Engineer: The target is Major exported protein, from Betaproteobacteria.

Target sequence: MSDVLILDLGATIKGNCTITGYPDKIIVSSFSHNAYLPMGSDAGNTERTMGRAVLSEMSFSKSSDLSTTELFKACTQGTKIGPAKLNIGRVENGVYMNFMTYVMDNAMISQMSCSGGGGIPNDSFSINFTKIKADFTQQKTDSTSKGTGTWNWNLETMKAD

Starting minibinder: DDEFEAELRQALAQVIFMQSTLEAFEKAGGEDNPEMYAFVQGQLSQYERRFRRLYEEWKRRQS

Co-folded model of the target and the binder:
């Protein structure tokens, strides 16, 4: 069972999603973490280390849909989307079960392209943000209680402030 | 060329980022959530395959 990826860019940029709980959101085919290695940005310029990658964008691909025109418009106009959410889940017994959400603060579309080669065109775009967190859903059962836990991780830096 | 080397550097950054994320999950006991753990491992493997492909092509261009 492959993951189902649902991108929520607010009420202005709508897609074709019909999954319960996510009407008119955007189904994306894939995403990737656009990380970079900061170099020469600290005092002394001495900490170019392999463990210091920083994430400031997410890139996405999807089949062209209702959102394509609005994504181009948002990119060219520098539209401030506000919070953006990437929901990651699976369909089990006909029901979508979310297991992770990326929440991106102060989101903007930093790149948008559309390409074809036959059939439905493919969109490629990137979201720039100032802060991101990953919310994970965990099911736990123990001998004293039954509960579901949520785990949060700040991906903006690899250490707590 | 500069564009290819920039792409190679970006692919390396993806690997390093995801390696750091996996390490943090392990330190936080993330193995107790197998779906989350498998997701992170899958992303790391994807980034490693991309980096390896680009690195092998870079080596071919060094002749």
């Amino acid at each position: 069972m492959s993951d189902v990826l649902i991108l929520d860019l607010g009420a202005t940029i709508k897609g074709n999603c019909t999954i319960t709980g996510y009407p008119d959101k955007i189904i994306v085919s894939s995403f990737s973490h656009n990380a970079y290695l900061p170099m020469g940005s600290d005092a002394g310029n001495t900490e170019r280390t392999m463990g210091r990658a920083v994430l400031s964008e997410m890139s996405f691909s999807k089949s062209s849909d209702l959102s394509t025109t609005e994504l181009f418009k948002a990119c060219t106009q520098g539209t401030k989307i506000g919070p953006a959410k990437l929901n990651i889940g699976r369909v089990e017994n006909g029901v979508y079960m979310n297991f992770m959400t990326y929440v991106m603060d102060n989101a903007m579309i930093s790149q948008m392209s559309c390409s074809g080669g036959g059939g439905i065109p493919n969109d490629s775009f990137s979201i720039n943000f100032t802060k991101i967190k990953a919310d994970f859903t965990q099911q736990k059962t123990d001998s004293t209680s039954k509960g579901t836990g949520t785990w949060n991780w700040n991906l903006e830096t690899m250490k707590a402030d | 060329d500069d564009e290819f080397e920039a792409e190679l550097r970006q692919a390396l950054a993806q690997v390093i980022f995801m390696q750091s994320t996996l390490e943090a999950f392990e330190k936080a006991g993330g193995e107790d959530n197998p779906e989350m753990y498998a997701f992170v491992q899958g992303q790391l493997s994807q980034y490693e395959r991309r980096f390896r492909r680009l690195y092998e092509e870079w080596k071919r261009r060094q002749s």

Analyst: Every structure and binding outcome here is a computed prediction, not a measurement.

Engineer: The first trial puts N33->H/M36->Y into the starting binder, our reference. Does that undermine what it does well?

Analyst: Yes, severely, by prediction. The binder's loop residue N33 rests against target Q138, and its M36, in helix 2, against target F136 and W151. Tyrosine may crowd those rings, but the variant cannot be placed reliably, so the cause is uncertain.

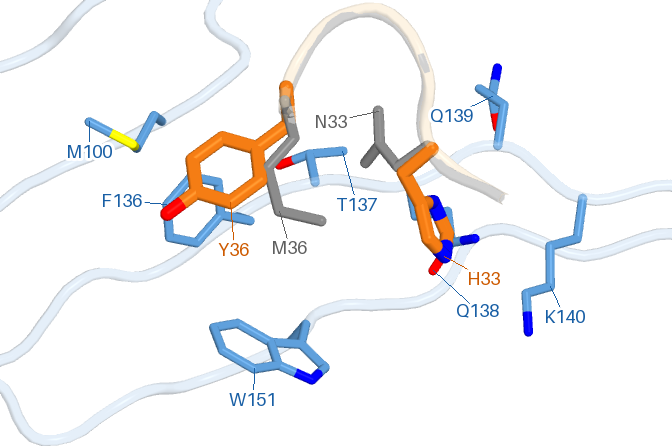
N33->H/M36->Y overlaid on the reference pose near target F136, Q138 and W151, with old side chains gray, new ones orange and target residues blue. Here and below, any dashes link polar atoms that lie close in one sampled model; some don't hold up in repeat predictions, and the text doesn't count them.

Engineer: Would swapping the reference for F17->Y/A28->G improve our hit?

Analyst: No, a predicted setback, with no dependable pose. In helix 1, F17 lies against target H33, A35, L55 and L155, and A28 against target W151. A hydroxyl may suit that largely nonpolar patch poorly, while glycine removes a methyl and loosens helices.

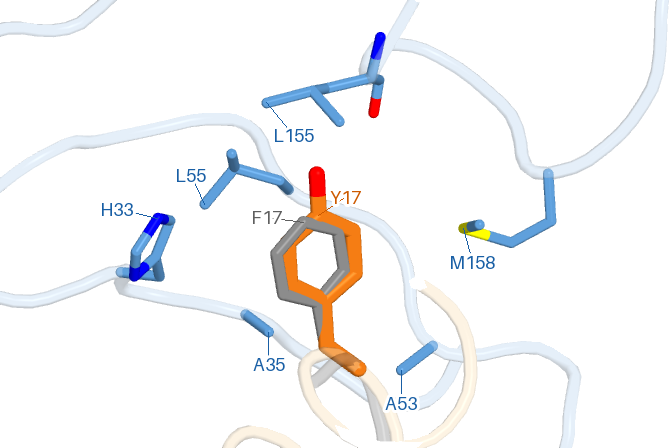
F17->Y overlaid on the reference pose near target H33, A35, L55 and L155.

Engineer: Can R9->K/Y47->P out-bind the reference?

Analyst: No, it is predicted to fall far short, and its position is unresolved. R9 in helix 1 leans on target L37. Y47 in helix 2 presses against target H33 and hydrogen-bonds to its side chain and backbone. Proline cannot supply those bonds and probably distorts the helix.

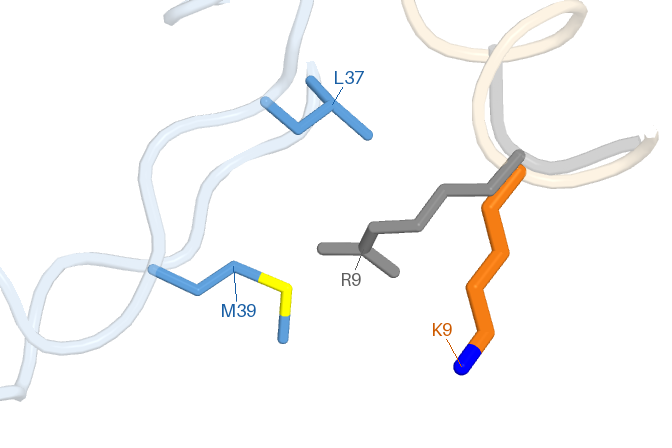
R9->K overlaid on the reference pose beside target L37 and M39.

Engineer: Is Q10->N/Q43->S a weaker or stronger partner?

Analyst: Weaker, the prediction says, with uncertain docking. Q10 in helix 1 only grazes target H33, N34 and A35, and Q43 in helix 2 grazes target F31 and H33. Such faint contacts explain little, though both replacements favor helices less than glutamine does.

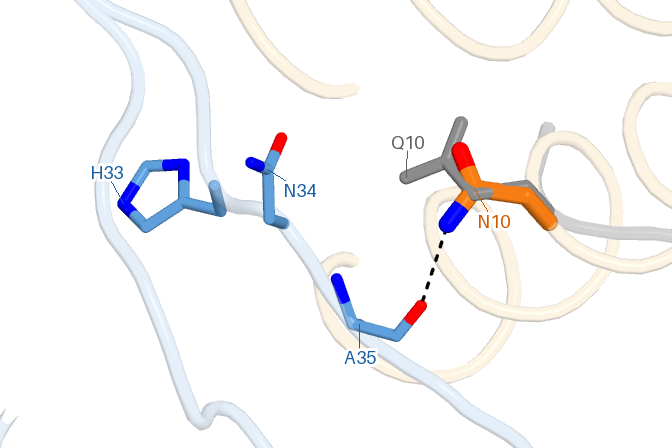
Q10->N beside target H33, N34 and A35.

Engineer: Does F25->Y/Y47->F undermine the reference?

Analyst: Yes, the predicted loss is large, and no trustworthy pose emerges. One mutation adds a hydroxyl where F25, in helix 1, meets target F136 and W151. The other removes the hydroxyl with which Y47 can hydrogen-bond to target H33. Either could be costly.

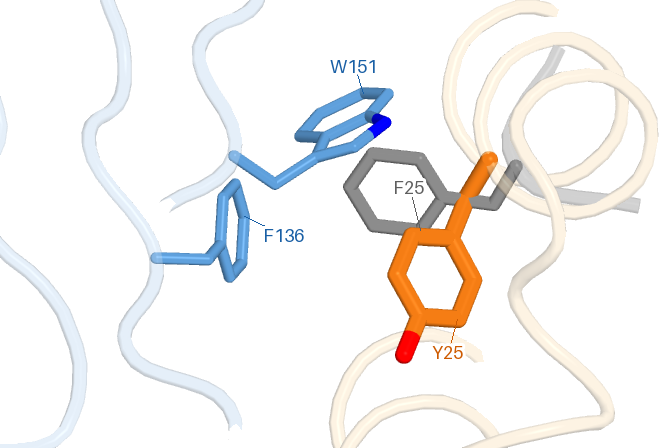
F25->Y overlaid on the reference pose against target F136 and W151.

Engineer: Would switching to M36->A/G42->R be an improvement?

Analyst: Yes, a predicted improvement, and it becomes the reference. A36 keeps methionine's contact with target F136 and trades W151 for M100. In helix 2, G42 had no lasting contact, whereas R42 forms a salt bridge with target D3. Binder N33, E35 and F39 also gain contacts with target F136, F99 and D3, respectively. A closer fit and the charge pair may both help.

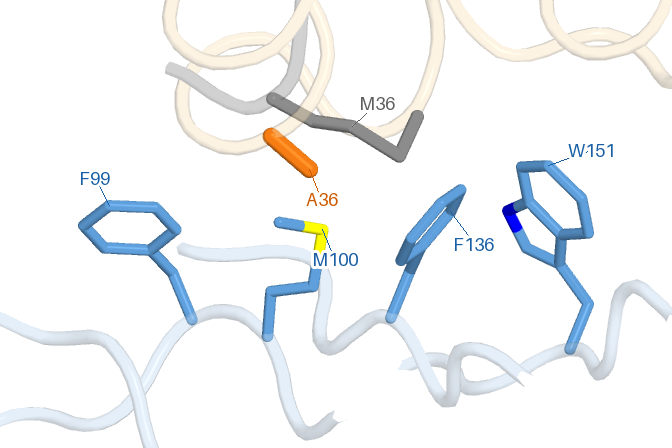
M36->A among target F99, M100, F136 and W151.

Engineer: Can A13->N/S20->T out-bind this new reference?

Analyst: No, it ranks far lower in the prediction, without a settled pose. In helix 1, A13 nestles against target A35, Y36 and L37, while S20 just brushes target M158. Asparagine may be too large and polar for alanine's spot, and branched threonine may strain the helix.

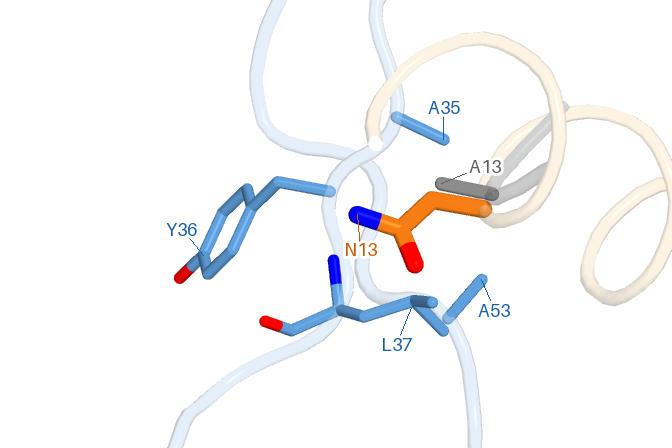
A13->N overlaid on the reference pose near target A35, Y36 and L37.

Engineer: Is Q14->M/A36->M weaker or stronger?

Analyst: Much weaker, as modelled, and its placement is unclear. Q14 in helix 1 hydrogen-bonds to the backbone of target H33, which methionine cannot readily mimic. Restoring M36 adds bulk near target M100 and F136, but the starting design accommodated it, so I suspect the missing bond more.

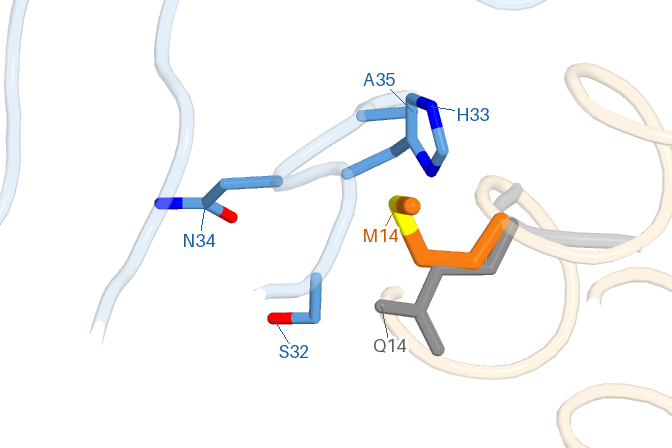
Q14->M overlaid on the reference pose beside target S32, H33, N34 and A35.

Engineer: Does F17->S/Y47->N undermine the reference's hold?

Analyst: Yes, heavily, in the prediction, leaving no credible pose. Both binder rings contact target H33, and F17 also covers target A35, L55 and L155. Small polar replacements would probably leave that surface uncovered.

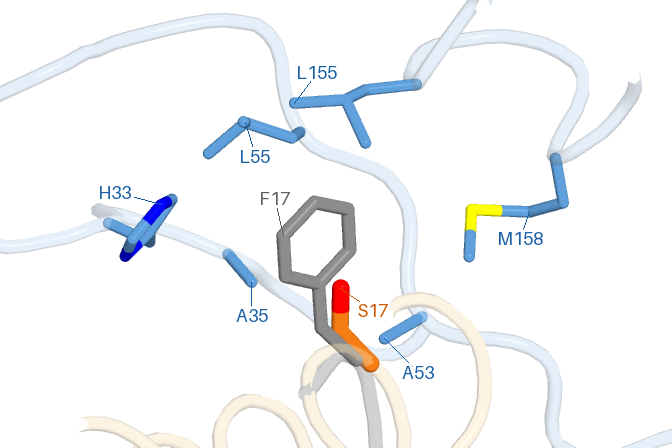
F17->S overlaid on the reference pose near target H33, A35, L55 and L155.

Engineer: Would A13->V/F39->A improve our hit?

Analyst: No, a major predicted setback, with the docking unresolved. Valine may crowd the spot A13 occupies against target A35, Y36 and L37. In helix 2, F39 reaches target D3, F31, I88 and F99, and alanine would likely leave a cavity there.

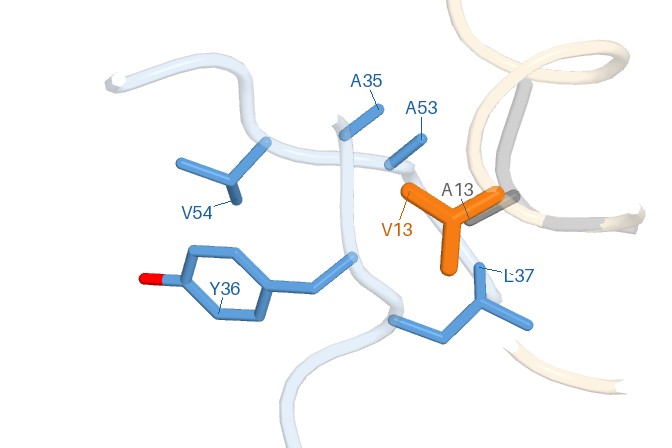
A13->V overlaid on the reference pose against target A35, Y36 and L37.

Engineer: Can F25->Y/Y47->R out-bind the reference?

Analyst: No, it is expected to fall well short, and cannot be positioned with confidence. Arginine can donate hydrogen bonds but may not reproduce Y47's fit against target H33. Tyrosine again adds polarity beside target F136 and W151, so the effects remain entangled.

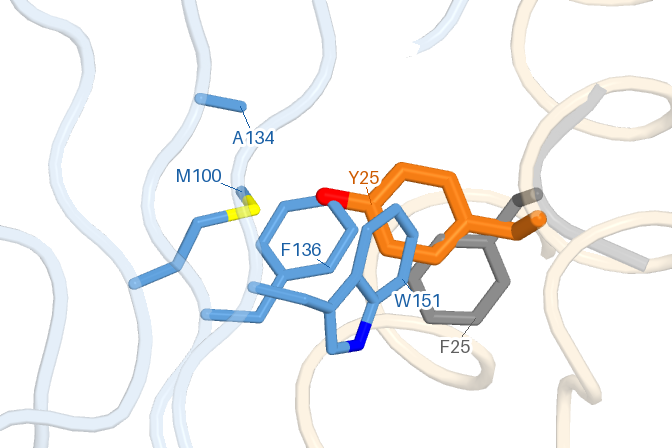
F25->Y overlaid on the reference pose near target M100, F136 and W151.

Engineer: Is F17->M/D32->E a weaker or stronger partner?

Analyst: Far weaker, the modelling suggests, with no reliable pose. Methionine is nonpolar but lacks the flat ring F17 sets against target H33, A35, L55 and L155. The binder's loop residue D32 has a backbone hydrogen bond with target Q138, which glutamate might disturb by reshaping the loop.

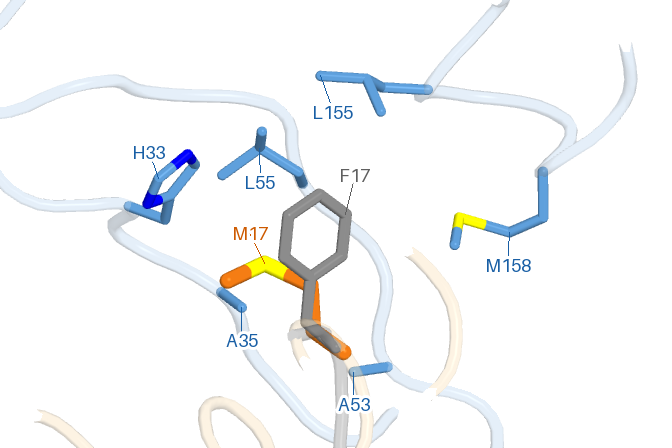
F17->M overlaid on the reference pose near target H33, A35, L55 and L155.

Engineer: Does D32->H/N33->F undermine what the reference does well?

Analyst: No, it is predicted to build on it and becomes the reference. F33 keeps asparagine's contacts with target F136 and Q138 and adds W151, giving up a hydrogen bond to the backbone of target T137. H32 only skims target Q138, losing D32's bond, while binder Q10 gains one to the backbone of target A35. Aromatic packing plausibly outweighs the losses, though neither mutation is tested alone.

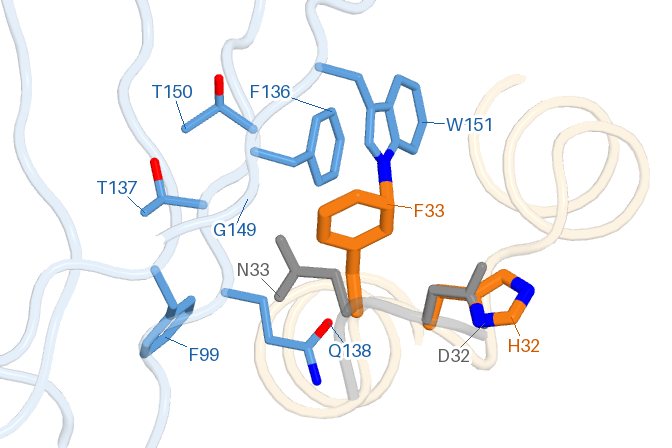
D32->H/N33->F beside target F136, T137, Q138 and W151.

Engineer: Would swapping in T21->H/E35->D improve our hit?

Analyst: Yes, a predicted gain, making this the reference. In helix 1, T21 hardly reached target L155 and M158, whereas H21 rests on L155 and hydrogen-bonds to target Y102. In helix 2, D35 keeps glutamate's contact with target F99, adds a salt bridge with target R90, and hydrogen-bonds to target Q138 through both backbone and side chain. These polar matches may outweigh losing Q10's new bond and F17's contact with target L155.

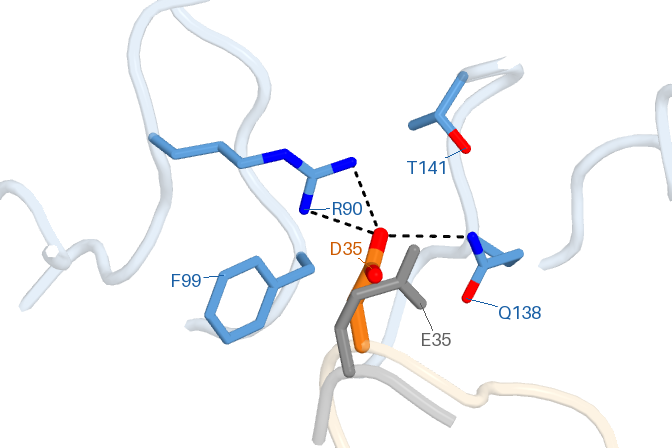
E35->D among target R90, F99 and Q138.

Engineer: Can A13->G/I16->L out-bind that reference?

Analyst: No, it falls far short in the prediction. A13 fitted against target A35, Y36 and L37, and I16, a helical turn away, against target L37 and A53. Both replacements make only glancing contact. Binder D35 also trades its bonds with target Q138 for one with Q139, and binder P34 leaves Q138, suggesting a shift across the interface.

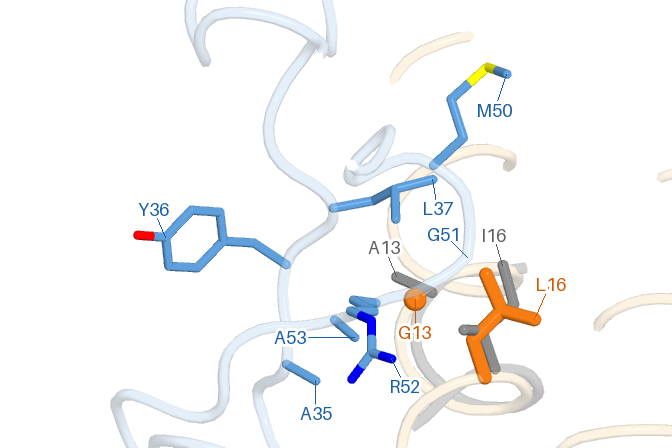
A13->G/I16->L near target A35, Y36, L37 and A53.

Engineer: Is F25->Y/F33->L weaker or stronger?

Analyst: Weaker, by prediction. Both new side chains keep target F136 but lose W151, and L33 also leaves target T137 while picking up W153. Binder F17, A24 and A28 lose target M158, W153 and W151, respectively. The paired phenylalanines seem to fit this aromatic patch better.

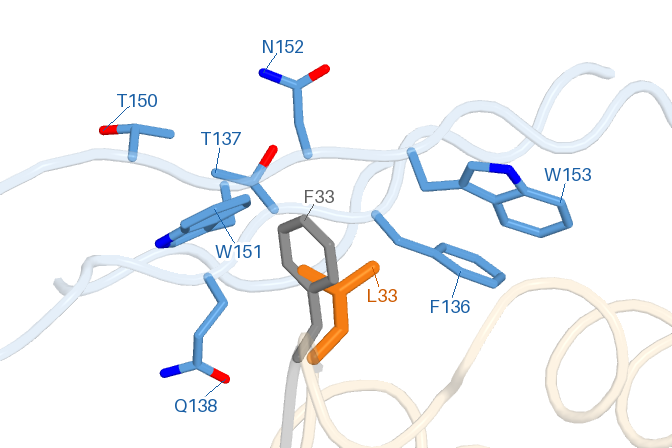
F33->L near target F136, Q138, W151 and W153.

Engineer: Does A13->L/I16->L undermine the reference?

Analyst: Yes, sharply, as computed. L13 keeps target A35 but loses Y36 and L37, and L16 has no lasting contact. Binder R9 and L12 lose their respective hydrogen bond and packing with target L37, and F17 leaves target M158. Extra bulk at 13 may prop helix 1 away, although leucine at 16 could contribute.

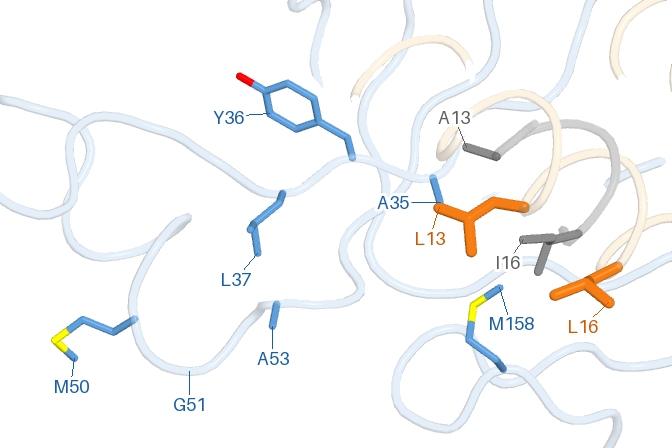
A13->L/I16->L near target A35, Y36, L37 and A53.

Engineer: Would replacing the reference with H32->D/V40->L be an improvement?

Analyst: No, it is a lateral change by prediction, so the reference stays. Either residue at 32 only skims target Q138. In helix 2, L40 settles against target M100, which valine scarcely reached, and binder H21 adds target M158, without evident benefit. This hints that F33 mattered more than H32 earlier, unless L40 masks a loss.

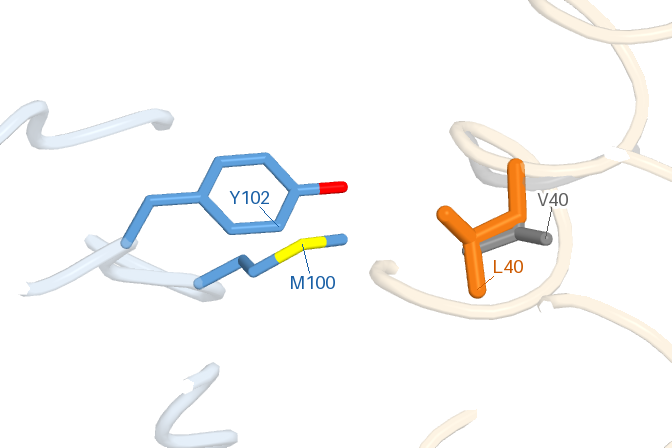
V40->L beside target M100 and Y102.

Engineer: Can A13->G/E31->A out-bind the reference?

Analyst: No, it is predicted to trail far behind, with no convincing pose. E31 in the binder's loop has no persistent target contact, so suspicion falls on losing A13's methyl against target A35, Y36 and L37. An effect on the loop remains possible.

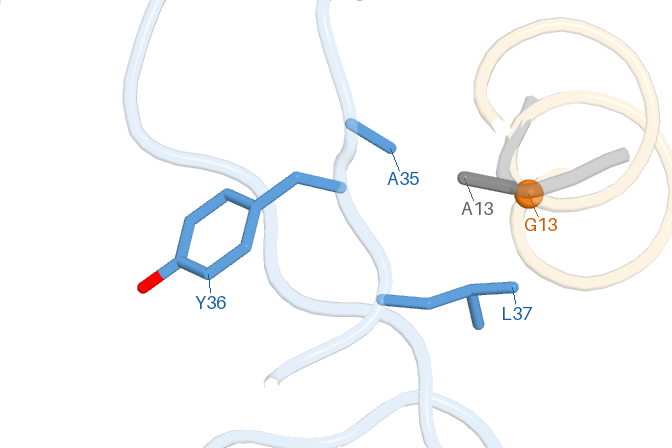
A13->G overlaid on the reference pose beside target A35, Y36 and L37.

Engineer: Which design comes out best overall?

Analyst: The one carrying T21->H/D32->H/N33->F/E35->D/M36->A/G42->R. It is predicted to bind far better than the start, with a confidently modelled interface.

Its sequence is: DDEFEAELRQALAQVIFMQSHLEAFEKAGGEHFPDAYAFVQRQLSQYERRFRRLYEEWKRRQS

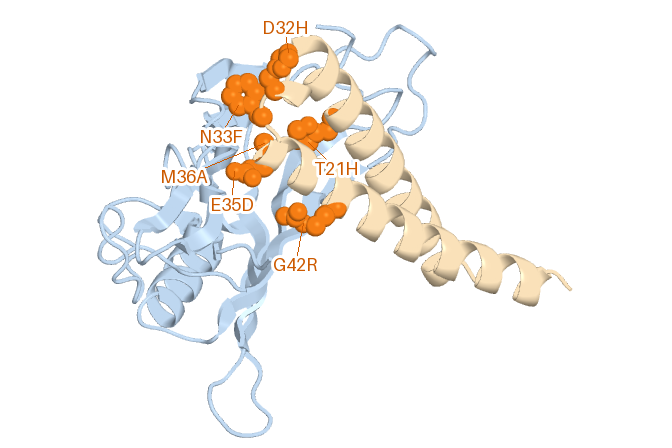
The final complex, with the target pale blue, the binder pale orange and side chains that differ from the start as orange spheres.

Engineer: What does this target want from a binder?

Analyst: The predictions favor a close-fitting helix 1, with alanine at 13 and isoleucine at 16 against target L37 and its neighbors, supported by R9 and L12. Around target H33, they favor phenylalanine at 17 and hydrogen bonds from Q14 and Y47. Binder F25 and F33 cover target F136 and W151, with a small A36 alongside, while F39 fills the nonpolar patch at target F31, I88, F99 and M100.

The favored polar pairings are binder H21 with target Y102, D35 with target R90 and Q138, and R42 with target D3. Positions 32 and 40 look more tolerant.

Because every trial pairs mutations, individual preferences remain inferences. Still, the predictions argue against enlarging or removing A13's side chain, putting leucine at 16, adding a hydroxyl to F17 or F25, giving up the rings at 17, 33 or 39, or replacing the hydrogen-bonding Q14 and Y47.